# An antibody on the strands and loops of a lipocalin-like protein

The surface this antibody Fv covers belongs to a lipocalin-like protein from Flavobacteriaceae. It combines a largely hydrophobic patch of strands with neighbouring loops rich in aspartate and glutamate. Every structure and binding outcome here comes from computation, with no experimental measurement behind it.

Target: MKILGLNFFLGLTMAMAIQSCDNDDDGKGQENDITGQWHLYQRFDGDGIDPVDNGKTLTFTEENNFIDSFLPDCQGTFSMDNDTITIDMPCKDEPIQYVFSFEEMNLILVELPSTCDEGCYDIYKKK

Starting design: VH: EVKLVESGGGLVKPGGSLKLSCAASGFLIRFASISWVRQSPEKRLEWVAEVTRLPYGTYYPDTVTGRFTISRDNAKNILYLEMSSLRSEDTAMYYCTRNSFRKGKPRYFRYWGQGTLVTVSA VL: DILLTQSPASLSASVGETVTITCRASENINNNLAWYQQKQGKSPQLLVYNIDNLEEGVPSRFSGSGSDTQFSLKINTLQPEDFGTYYCQHSYSYPITFGGGTKLEIK

Here is the predicted structure of the unmutated complex.
Amino acid sequence: MKILGLNFFLGLTMAMAIQSCDNDDDGKGQENDITGQWHLYQRFDGDGIDPVDNGKTLTFTEENNFIDSFLPDCQGTFSMDNDTITIDMPCKDEPIQYVFSFEEMNLILVELPSTCDEGCYDIYKKK
Amino acid sequence: EVKLVESGGGLVKPGGSLKLSCAASGFLIRFASISWVRQSPEKRLEWVAEVTRLPYGTYYPDTVTGRFTISRDNAKNILYLEMSSLRSEDTAMYYCTRNSFRKGKPRYFRYWGQGTLVTVSA
Amino acid sequence: DILLTQSPASLSASVGETVTITCRASENINNNLAWYQQKQGKSPQLLVYNIDNLEEGVPSRFSGSGSDTQFSLKINTLQPEDFGTYYCQHSYSYPITFGGGTKLEIK
């Protein structure tokens, strides 16, 4: 049966396709290296980009540690598989997943599961 | 600021092939679901292809299954529709359109290109 | 496949009149109904989604209603810019389908 919602549940095979993209482009000022501090400063809402006031900073270390500036008492670890980051935090019952892309000097993150109909994403700049 | 621009339409004989392009700007197609919708000379609208995001998938109606292939180049931000074994019934204006996509929610087509005309004629 | 049957196929009306266009689905499609307007020589434009939600920038003289299998688009106090063709669309299941259209012409 191909009910649109049900097809979404059958995404087991489709997760591989998402992980197999495509942000292999290696721009001159752009690195495929997540390591460092990334400041949330813009969001794409499906129609346009809006600034984010007082956005959080995400830190990814060489030792695979993860720090969210809004959760200073809950440092975690991260792993990467293709275009997906999985973050395991002690204050969370379940891992957090992002799909990511590097675009120019920005890190683009989409938290899974998405709650946005129109392909929203968060835009981080390196600190 | 979201913009979709189709190209690649033209005149082709039955049994022929054609590849349509849709250049997207103002958003990353990697994180969007995008469809091709065609309009016949009789002004009937038919959805003919969809590529979804998160999870990735491709979907087609029976009228074009096996003949049409939707794909994307995320680096160039371009969507494609490869059409083969073309028939006179495939004559239409082909629109690239970004559709909503979220689990369990209706899909609607908010952003449309201007279309590219495909004519299949002996 | 789910069939959407629009009525009427064409309609003539004067500026200032109120018109209603209907869309009947061959199966229950819950809230999976959208309406589009297409003006001559232009691409379709989303007017209404989820039965009765107006798209940003759409005048309040447009309203959608209905449930299950019976749906309507109402245009109060027609304006000159409202003439064109109107389509309903569902996404309850694949394939996504459109109604056959209703052409609204100036009398």
């Amino acid at each position: 049966m191909k009910i649109l919602g049900l097809n979404f549940f059958l995404g087991l095979t489709m997760a591989m396709a998402i992980q197999s993209c495509d942000n292999d482009d290696d721009g001159k000022g752009q690195e495929n290296d997540i390591t460092g501090q990334w400041h949330l400063y813009q969001r794409f809402d499906g129609d346009g980009i809006d600034p984010v006031d007082n956005g959080k900073t995400l830190t990814f270390t060489e030792e695979n540690n993860f720090i969210d500036s809004f959760l200073p008492d809950c440092q975690g670890t991260f792993s990467m598989d293709n275009d997906t980051i999985t973050i395991d935090m002690p204050c969370k019952d379940e891992p957090i997943q992002y799909v990511f892309s590097f675009e120019e000097m920005n890190l683009i993150l989409v938290e899974l599961p998405s709650t946005c109909d129109e392909g929203c994403y968060d835009i981080y700049k390196k600190k | 600021e979201v913009k979709l621009v189709e190209s690649g339409g033209g005149l082709v004989k039955p049994g022929g092939s054609l590849k349509l392009s849709c250049a997207a700007s103002g958003f990353l197609i990697r994180f969007a679901s995008i469809s091709w919708v065609r309009q016949s000379p009789e002004k009937r609208l038919e959805w003919v292809a969809e590529v979804t995001r998160l999870p990735y998938g491709t979907y087609y109606p029976d009228t074009v299954t096996g003949r049409f292939t939707i794909s994307r180049d995320n680096a160039k931000n371009i969507l494609y529709l490869e059409m083969s074994s073309l028939r006179s019934e495939d004559t239409a204006m082909y629109y690239c359109t970004r559709n909503s996509f979220r689990k369990g929610k209706p899909r609607y087509f908010r952003y449309w290109g201007q279309g590219t005309l495909v004519t299949v004629s002996a | 496949d789910i069939l959407l049957t629009q009525s009427p196929a064409s309609l003539s009306a004067s500026v200032g009149e109120t018109v209603t266009i209907t869309c009947r689905a061959s199966e229950n499609i819950n809230n999976n109904l959208a309406w589009y307007q297409q003006k001559q020589g232009k691409s379709p434009q989303l007017l209404v989604y989820n039965i009765d939600n107006l798209e940003e920038g759409v005048p309040s003289r447009f309203s959608g209603s209905g449930s299950d299998t019976q749906f309507s688009l109402k245009i109060n106090t027609l304006q000159p810019e409202d003439f064109g063709t109107y389509y309903c669309q569902h996404s309850y299941s694949y394939p996504i389908t459109f109604g056959g259209g209703t052409k609204l012409e100036i009398k």

HC and LC mark the binder's heavy and light chains, each numbered sequentially. Each trial makes substitutions in the reference, the best design so far.

## The heavy-chain loops and their footprint

What happens with HC R53->W in CDR-H2 and LC I96->A in CDR-L3? The design scores below the reference. HC R53 hydrogen-bonds to target S114 and the C116 backbone and lies against G119. Tryptophan gives up all three to rest on target V110, the pose shifts, and HC R30 and L54 lose contacts too. LC 96 has no lasting contact either way, so the lost polar bonds are the likelier cause.

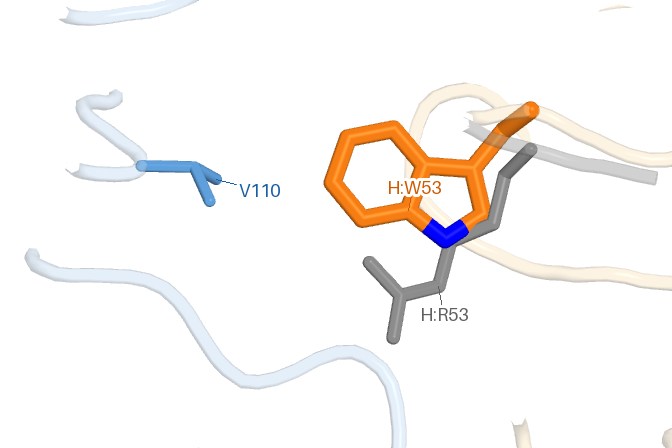
HC R53->W near target V110, with the old binder laid onto the new pose; the old side chain is gray, the new one orange and target residues blue. The close-ups each come from a single predicted structure, whose polar contacts are dashed; the text goes by what most predictions agree on, which may be fewer bonds.

How do HC Y56->M, HC Y111->K and LC S91->I fare together? They score far below the reference, and the model cannot place the antibody with confidence. Of the original residues, only HC Y111 in CDR-H3 holds the target, packing and hydrogen-bonding with D47. Lysine complements that acid in charge but lacks the ring, which may matter, though any of the three changes could be responsible.

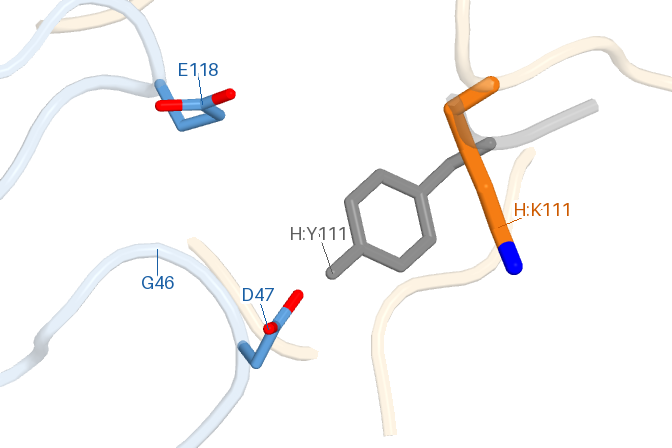
HC Y111->K with target G46, D47 and E118.

What about HC F27->Y in CDR-H1 with HC R102->Y in CDR-H3? Binding is much less likely, by the model, and no reliable pose emerges. HC F27 normally sits against target F44, while HC R102 contacts T115 through D117, hydrogen-bonding to the T115 backbone and forming a salt bridge with D117. Tyrosine cannot supply that charge, and the new hydroxyl at HC 27 may add to the cost.

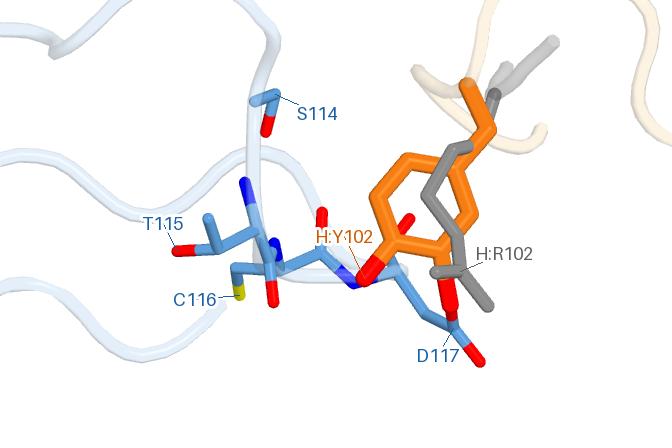
HC R102->Y beside target S114, T115, C116 and D117.

Where do HC F27->H, R30->T and F101->Y lead? Far below the reference, with the pose unresolved. Histidine offers target F44 a smaller, more polar ring. Threonine is uncharged and probably too short to replace HC R30, which bridges to target D83 and bonds to the F100 backbone. HC F101 binds target D117 backbone to backbone, which tyrosine could in principle preserve. The three effects cannot be separated.

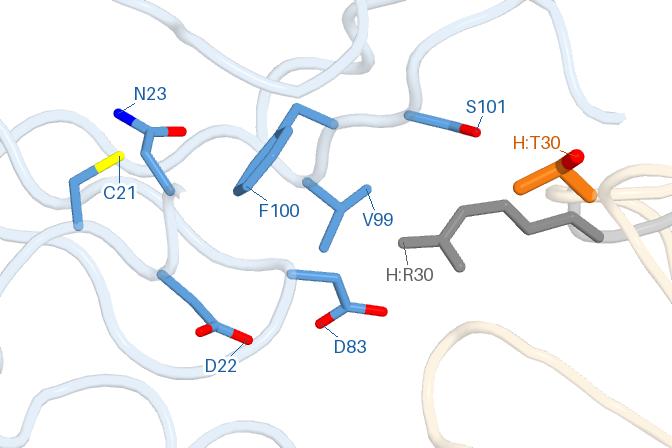
HC R30->T with target residues including D83, V99, F100 and S101.

## The rim and the strand patch

What do HC Y56->E in CDR-H2 and LC E55->F in CDR-L2 do? The design scores about level with the reference, which stays. Neither position holds the target before or after. The pose shifts, HC Y108 trades its hydrogen bond from target D117 to E118, and HC R110 gains a salt bridge with D47, for no net predicted benefit.

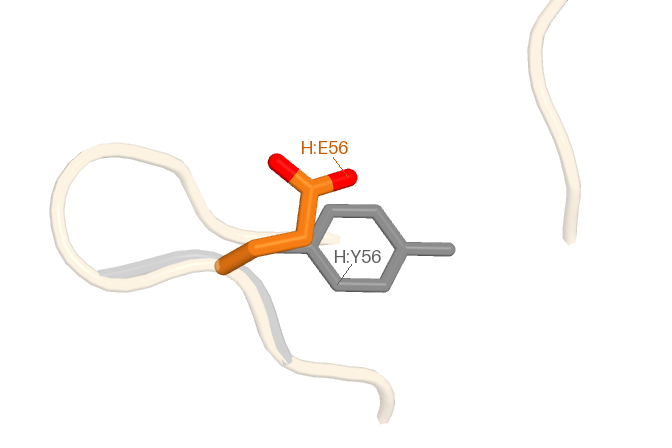
HC Y56->E, with the old binder laid onto the new pose and no target residue close enough to draw.

How does the model judge HC F31->M, P55->F and Y111->H? It finds the design far less likely to bind and settles on no trustworthy pose. HC F31 in CDR-H1 lies across target V99, S101, I108, V110 and Y121, a patch that plausibly suits a flat ring better than flexible methionine. Yet the tyrosine facing target D47 is also gone, and replacing HC P55, which makes no steady contact, could reshape CDR-H2.

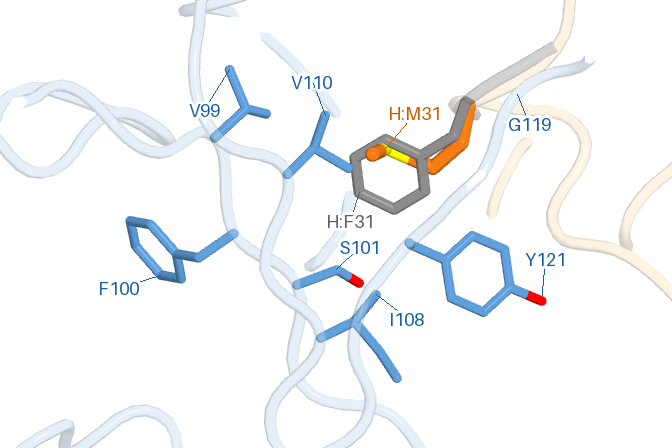
HC F31->M, laid onto the earlier design's pose, with target residues including V99, I108, V110 and Y121.

And HC R30->K with LC E55->L and LC S93->R? This design scores above the reference and replaces it, carrying all three forward. Lysine, also long and positive, keeps the salt bridge to target D83 and the bond to the F100 backbone. HC Y108 moves from target D117 to E118, and HC R102 loses its packing against D117. The LC residues make no steady contact, but they raise the binder's net charge, which might help against an acidic target. No single substitution can claim the gain.

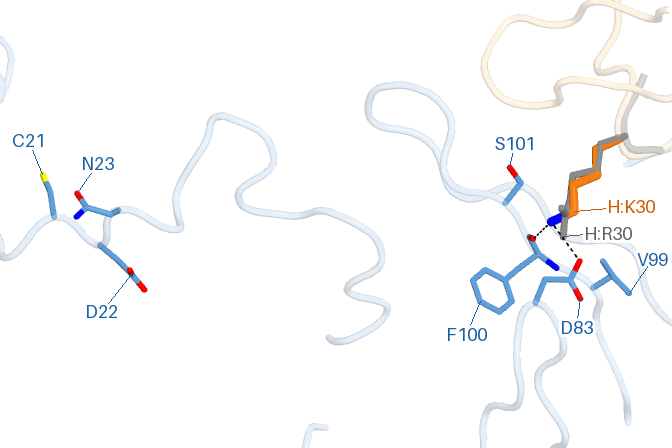
HC R30->K with target residues including D83, V99, F100 and S101.

## CDR-H3 and its neighbouring loops

What comes of HC S100->A and K103->E, both in CDR-H3? The pair scores well below the new reference, by a large margin. HC S100 rests against target D117, whereas alanine meets E118 in a shifted pose. HC R102 lets go of target T115, and HC Y108 stops packing against E118. HC 103 has no stable contact in either form. The serine hydroxyl may help shape the loop, although this trial cannot separate that from the charge reversal.

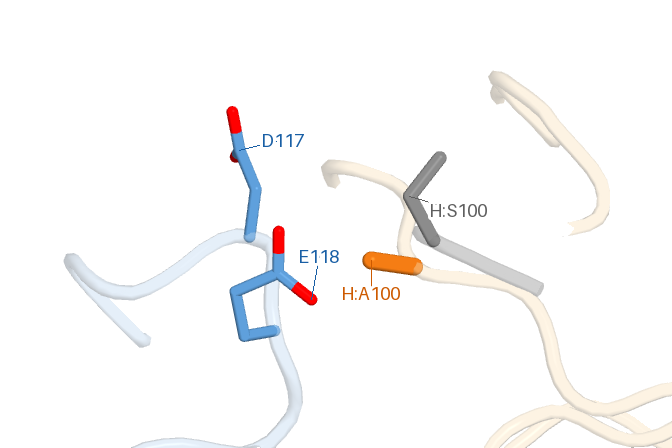
HC S100->A beside target D117 and E118.

Do HC L28->I, A32->Q and R53->W change the prediction? Yes, the design is less likely to bind, by the model. Isoleucine keeps leucine's contacts with target E103, I108 and Y121, and glutamine adds a hydrogen bond to the G119 backbone. Tryptophan again abandons target S114 and C116. It settles on V99 and V110, which HC L54 loses as the pose shifts, so it seems to displace existing hydrophobic packing.

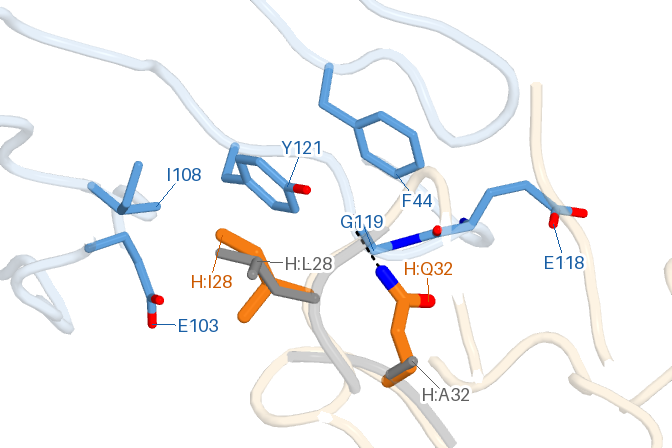
HC L28->I and A32->Q with target residues including E103, I108, G119 and Y121, the old binder laid onto the new pose.

What if HC L28->I is paired with HC K103->E? The model makes this design more likely to bind, and both substitutions enter the reference. HC I28 retains the same packing partners and the backbone hydrogen bond to target Y121. HC E103 has no lasting contact, and HC R110 loses its salt bridge to target E118, so the contacts do not explain the gain. The result does cast more suspicion on HC S100->A in the earlier pairing.

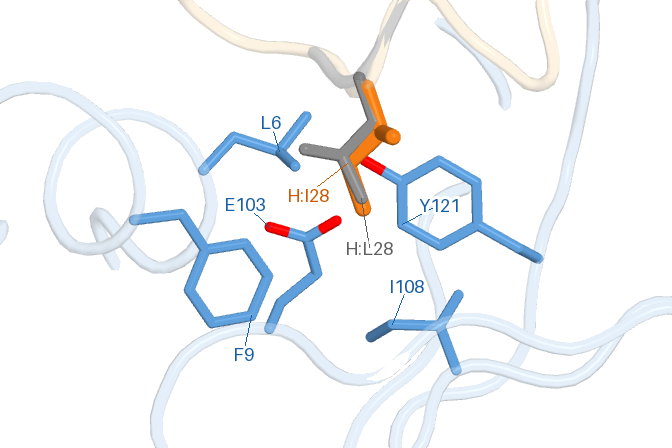
HC L28->I with target residues including E103, I108 and Y121, the old binder laid onto the new pose.

How does HC R53->W do alongside LC N30->G in CDR-L1? It scores below the reference. LC 30 stays out of steady contact. Tryptophan once more exchanges the arginine's hydrogen bonds for target V99 and V110, while the pose shifts and HC L54 loses both valines.

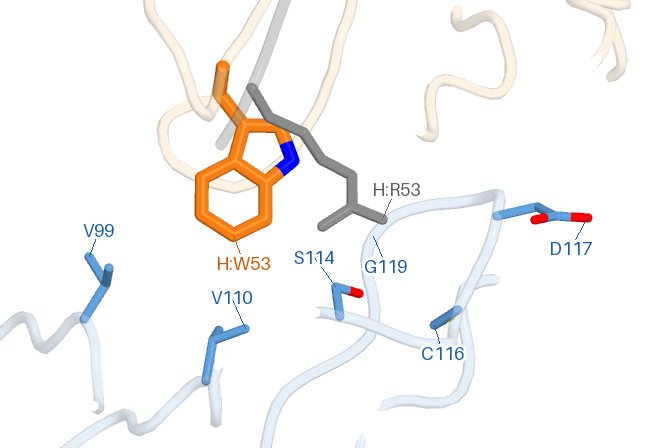
HC R53->W with target residues including V99, V110, S114 and C116.

## Around target D117, E118 and D47

What is the effect of HC A32->Q, S100->A and F101->Q? Binding becomes less likely, by the model. HC Q32 gains packing and a hydrogen bond at target G119, HC A100 still touches D117, and HC Q101 keeps the backbone bond to D117. These contacts leave the decline unexplained. The lost hydroxyl or ring may have supported CDR-H3 from within.

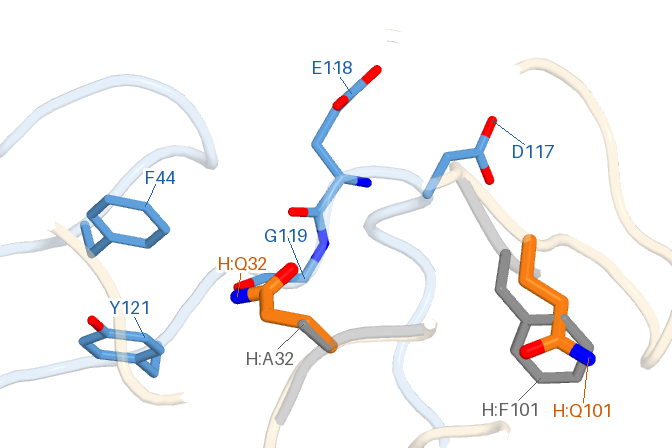
HC A32->Q and F101->Q with target F44, D117, E118, G119 and Y121.

Where do HC K105->R and Y111->T, both in CDR-H3, leave the design? It scores far below the reference. Arginine turns a glancing contact with target D117 into a salt bridge, but threonine loses the tyrosine's hydrogen bond to D47. The pose shifts: HC R110 takes over the E118 salt bridge from HC R98, and HC L54 leaves target V110. All three variants lacking HC Y111 fall steeply, suggesting that its ring and reach matter, though each carries other changes.

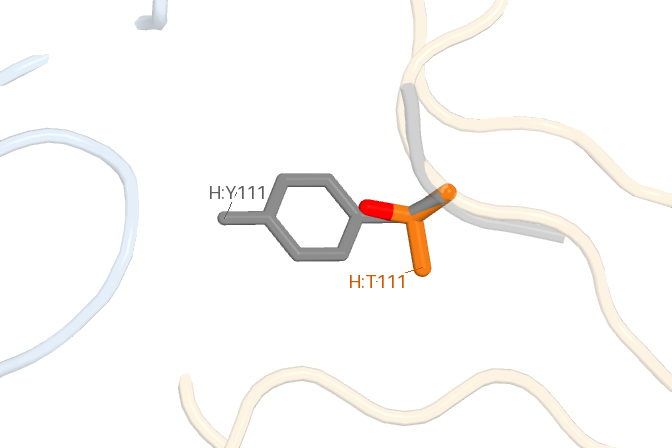
HC Y111->T, with the old binder laid onto the new pose and no target residue near enough to draw.

What follows from HC P55->G, N99->G and S100->A? The design is much less likely to bind, by the model. HC P55 and N99 have no steady contacts to lose. In the shifted pose, HC G99 and A100 only graze target D117, and contacts with D47, G119 and Y121 are lost elsewhere. Two new glycines may leave CDR-H2 and CDR-H3 too flexible.

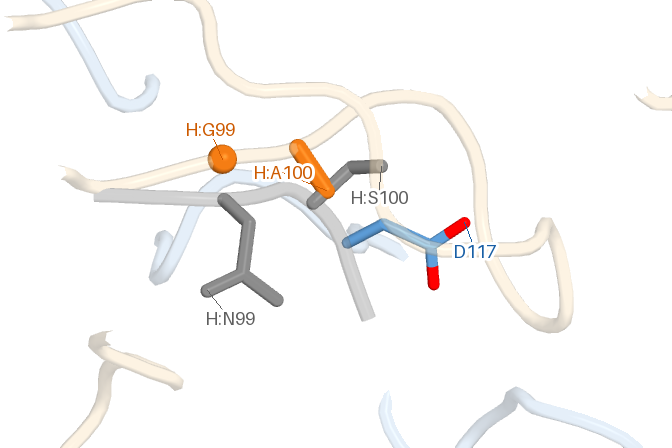
HC S100->A and N99->G near target D117, with the old binder laid onto the new pose.

How about HC A32->Q, N99->G and F101->Q? The combination lands far below the reference. HC Q32 bonds to the target G119 backbone, HC G99 brushes E118, and HC Q101 adds packing against both while keeping its D117 bond. The antibody shifts, picking up target M1, L4 and F8, while HC R53 and R98 lose their bonds to the C116 and E118 backbones. The new contacts apparently cannot compensate for a disturbed hold on this loop.

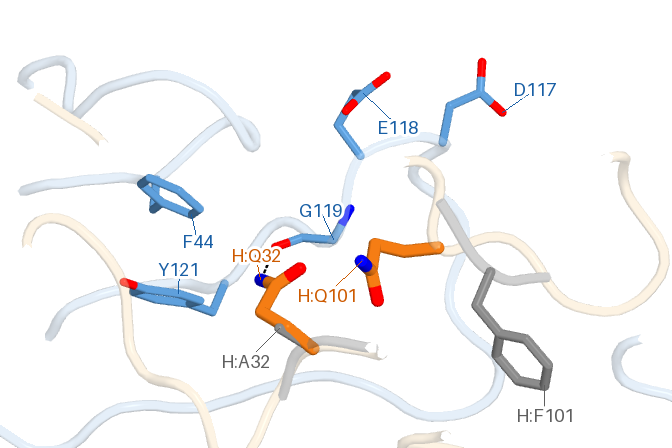
HC F101->Q and A32->Q with target F44, D117, E118, G119 and Y121, the old binder laid onto the new pose.

What does HC R53->W give with HC N99->G? The design scores below the reference. HC 99 makes no stable contact before or after, and tryptophan again swaps the polar bonds for target V110. As the pose shifts, HC L54 loses that valine and HC R98 loses its bond to the E118 backbone. Tryptophan is never tested alone, but all four designs containing it fall behind.

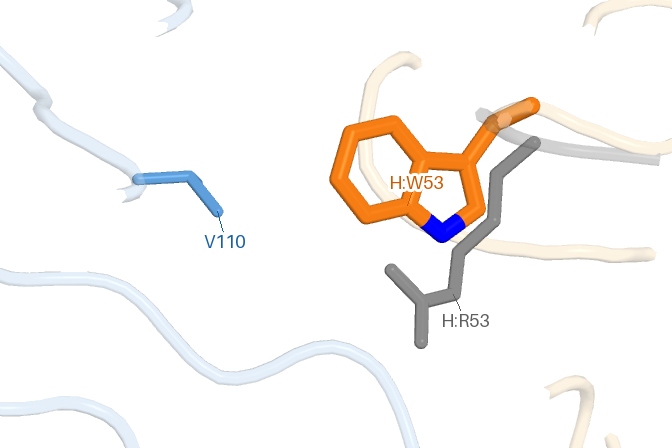
HC R53->W near target V110, with the old binder laid onto the new pose.

## What this surface wants

The best design carries HC L28->I, R30->K and K103->E with LC E55->L and S93->R. It scores above the start, and its predicted interface is moderately confident.

Final design: VH: EVKLVESGGGLVKPGGSLKLSCAASGFIIKFASISWVRQSPEKRLEWVAEVTRLPYGTYYPDTVTGRFTISRDNAKNILYLEMSSLRSEDTAMYYCTRNSFREGKPRYFRYWGQGTLVTVSA VL: DILLTQSPASLSASVGETVTITCRASENINNNLAWYQQKQGKSPQLLVYNIDNLLEGVPSRFSGSGSDTQFSLKINTLQPEDFGTYYCQHSYRYPITFGGGTKLEIK

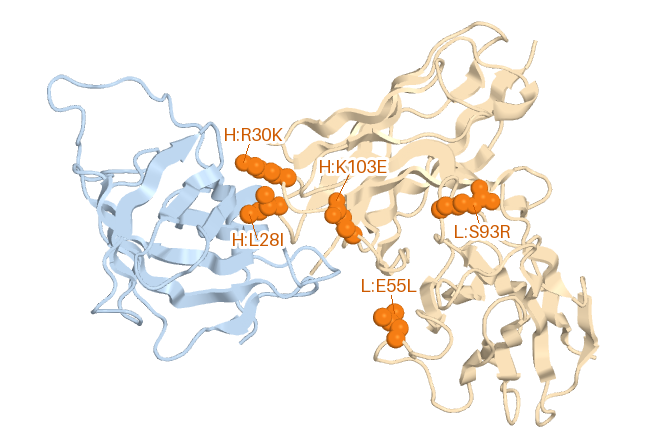
The whole final complex, with the target pale blue, the binder pale orange and the side chains that differ from the start as orange spheres.

The heavy chain carries the modelled interface. On the strands, the predictions favor hydrophobic side chains: phenylalanine at HC 27 against target F44, isoleucine or leucine at HC 28 against I108 and Y121, phenylalanine at HC 31 across the patch, and leucine at HC 54 on V99, V110 and L112.

Along the loops, they favor positive charges and hydrogen-bond donors. HC 30 takes lysine or arginine for target D83. HC R53 holds target S114 and C116, HC S100, F101 and R102 line D117, HC R98 and Y108 engage E118, and HC R110 and Y111 meet D47.

The predictions argue against tryptophan at HC 53, alanine at HC 100, glycine at HC 99 and replacing HC Y111, though all were tested only in combination. Extra contacts from HC Q32 or R105 never come with a better prediction, while both gains come from conservative interface substitutions paired with changes at positions outside steady contact.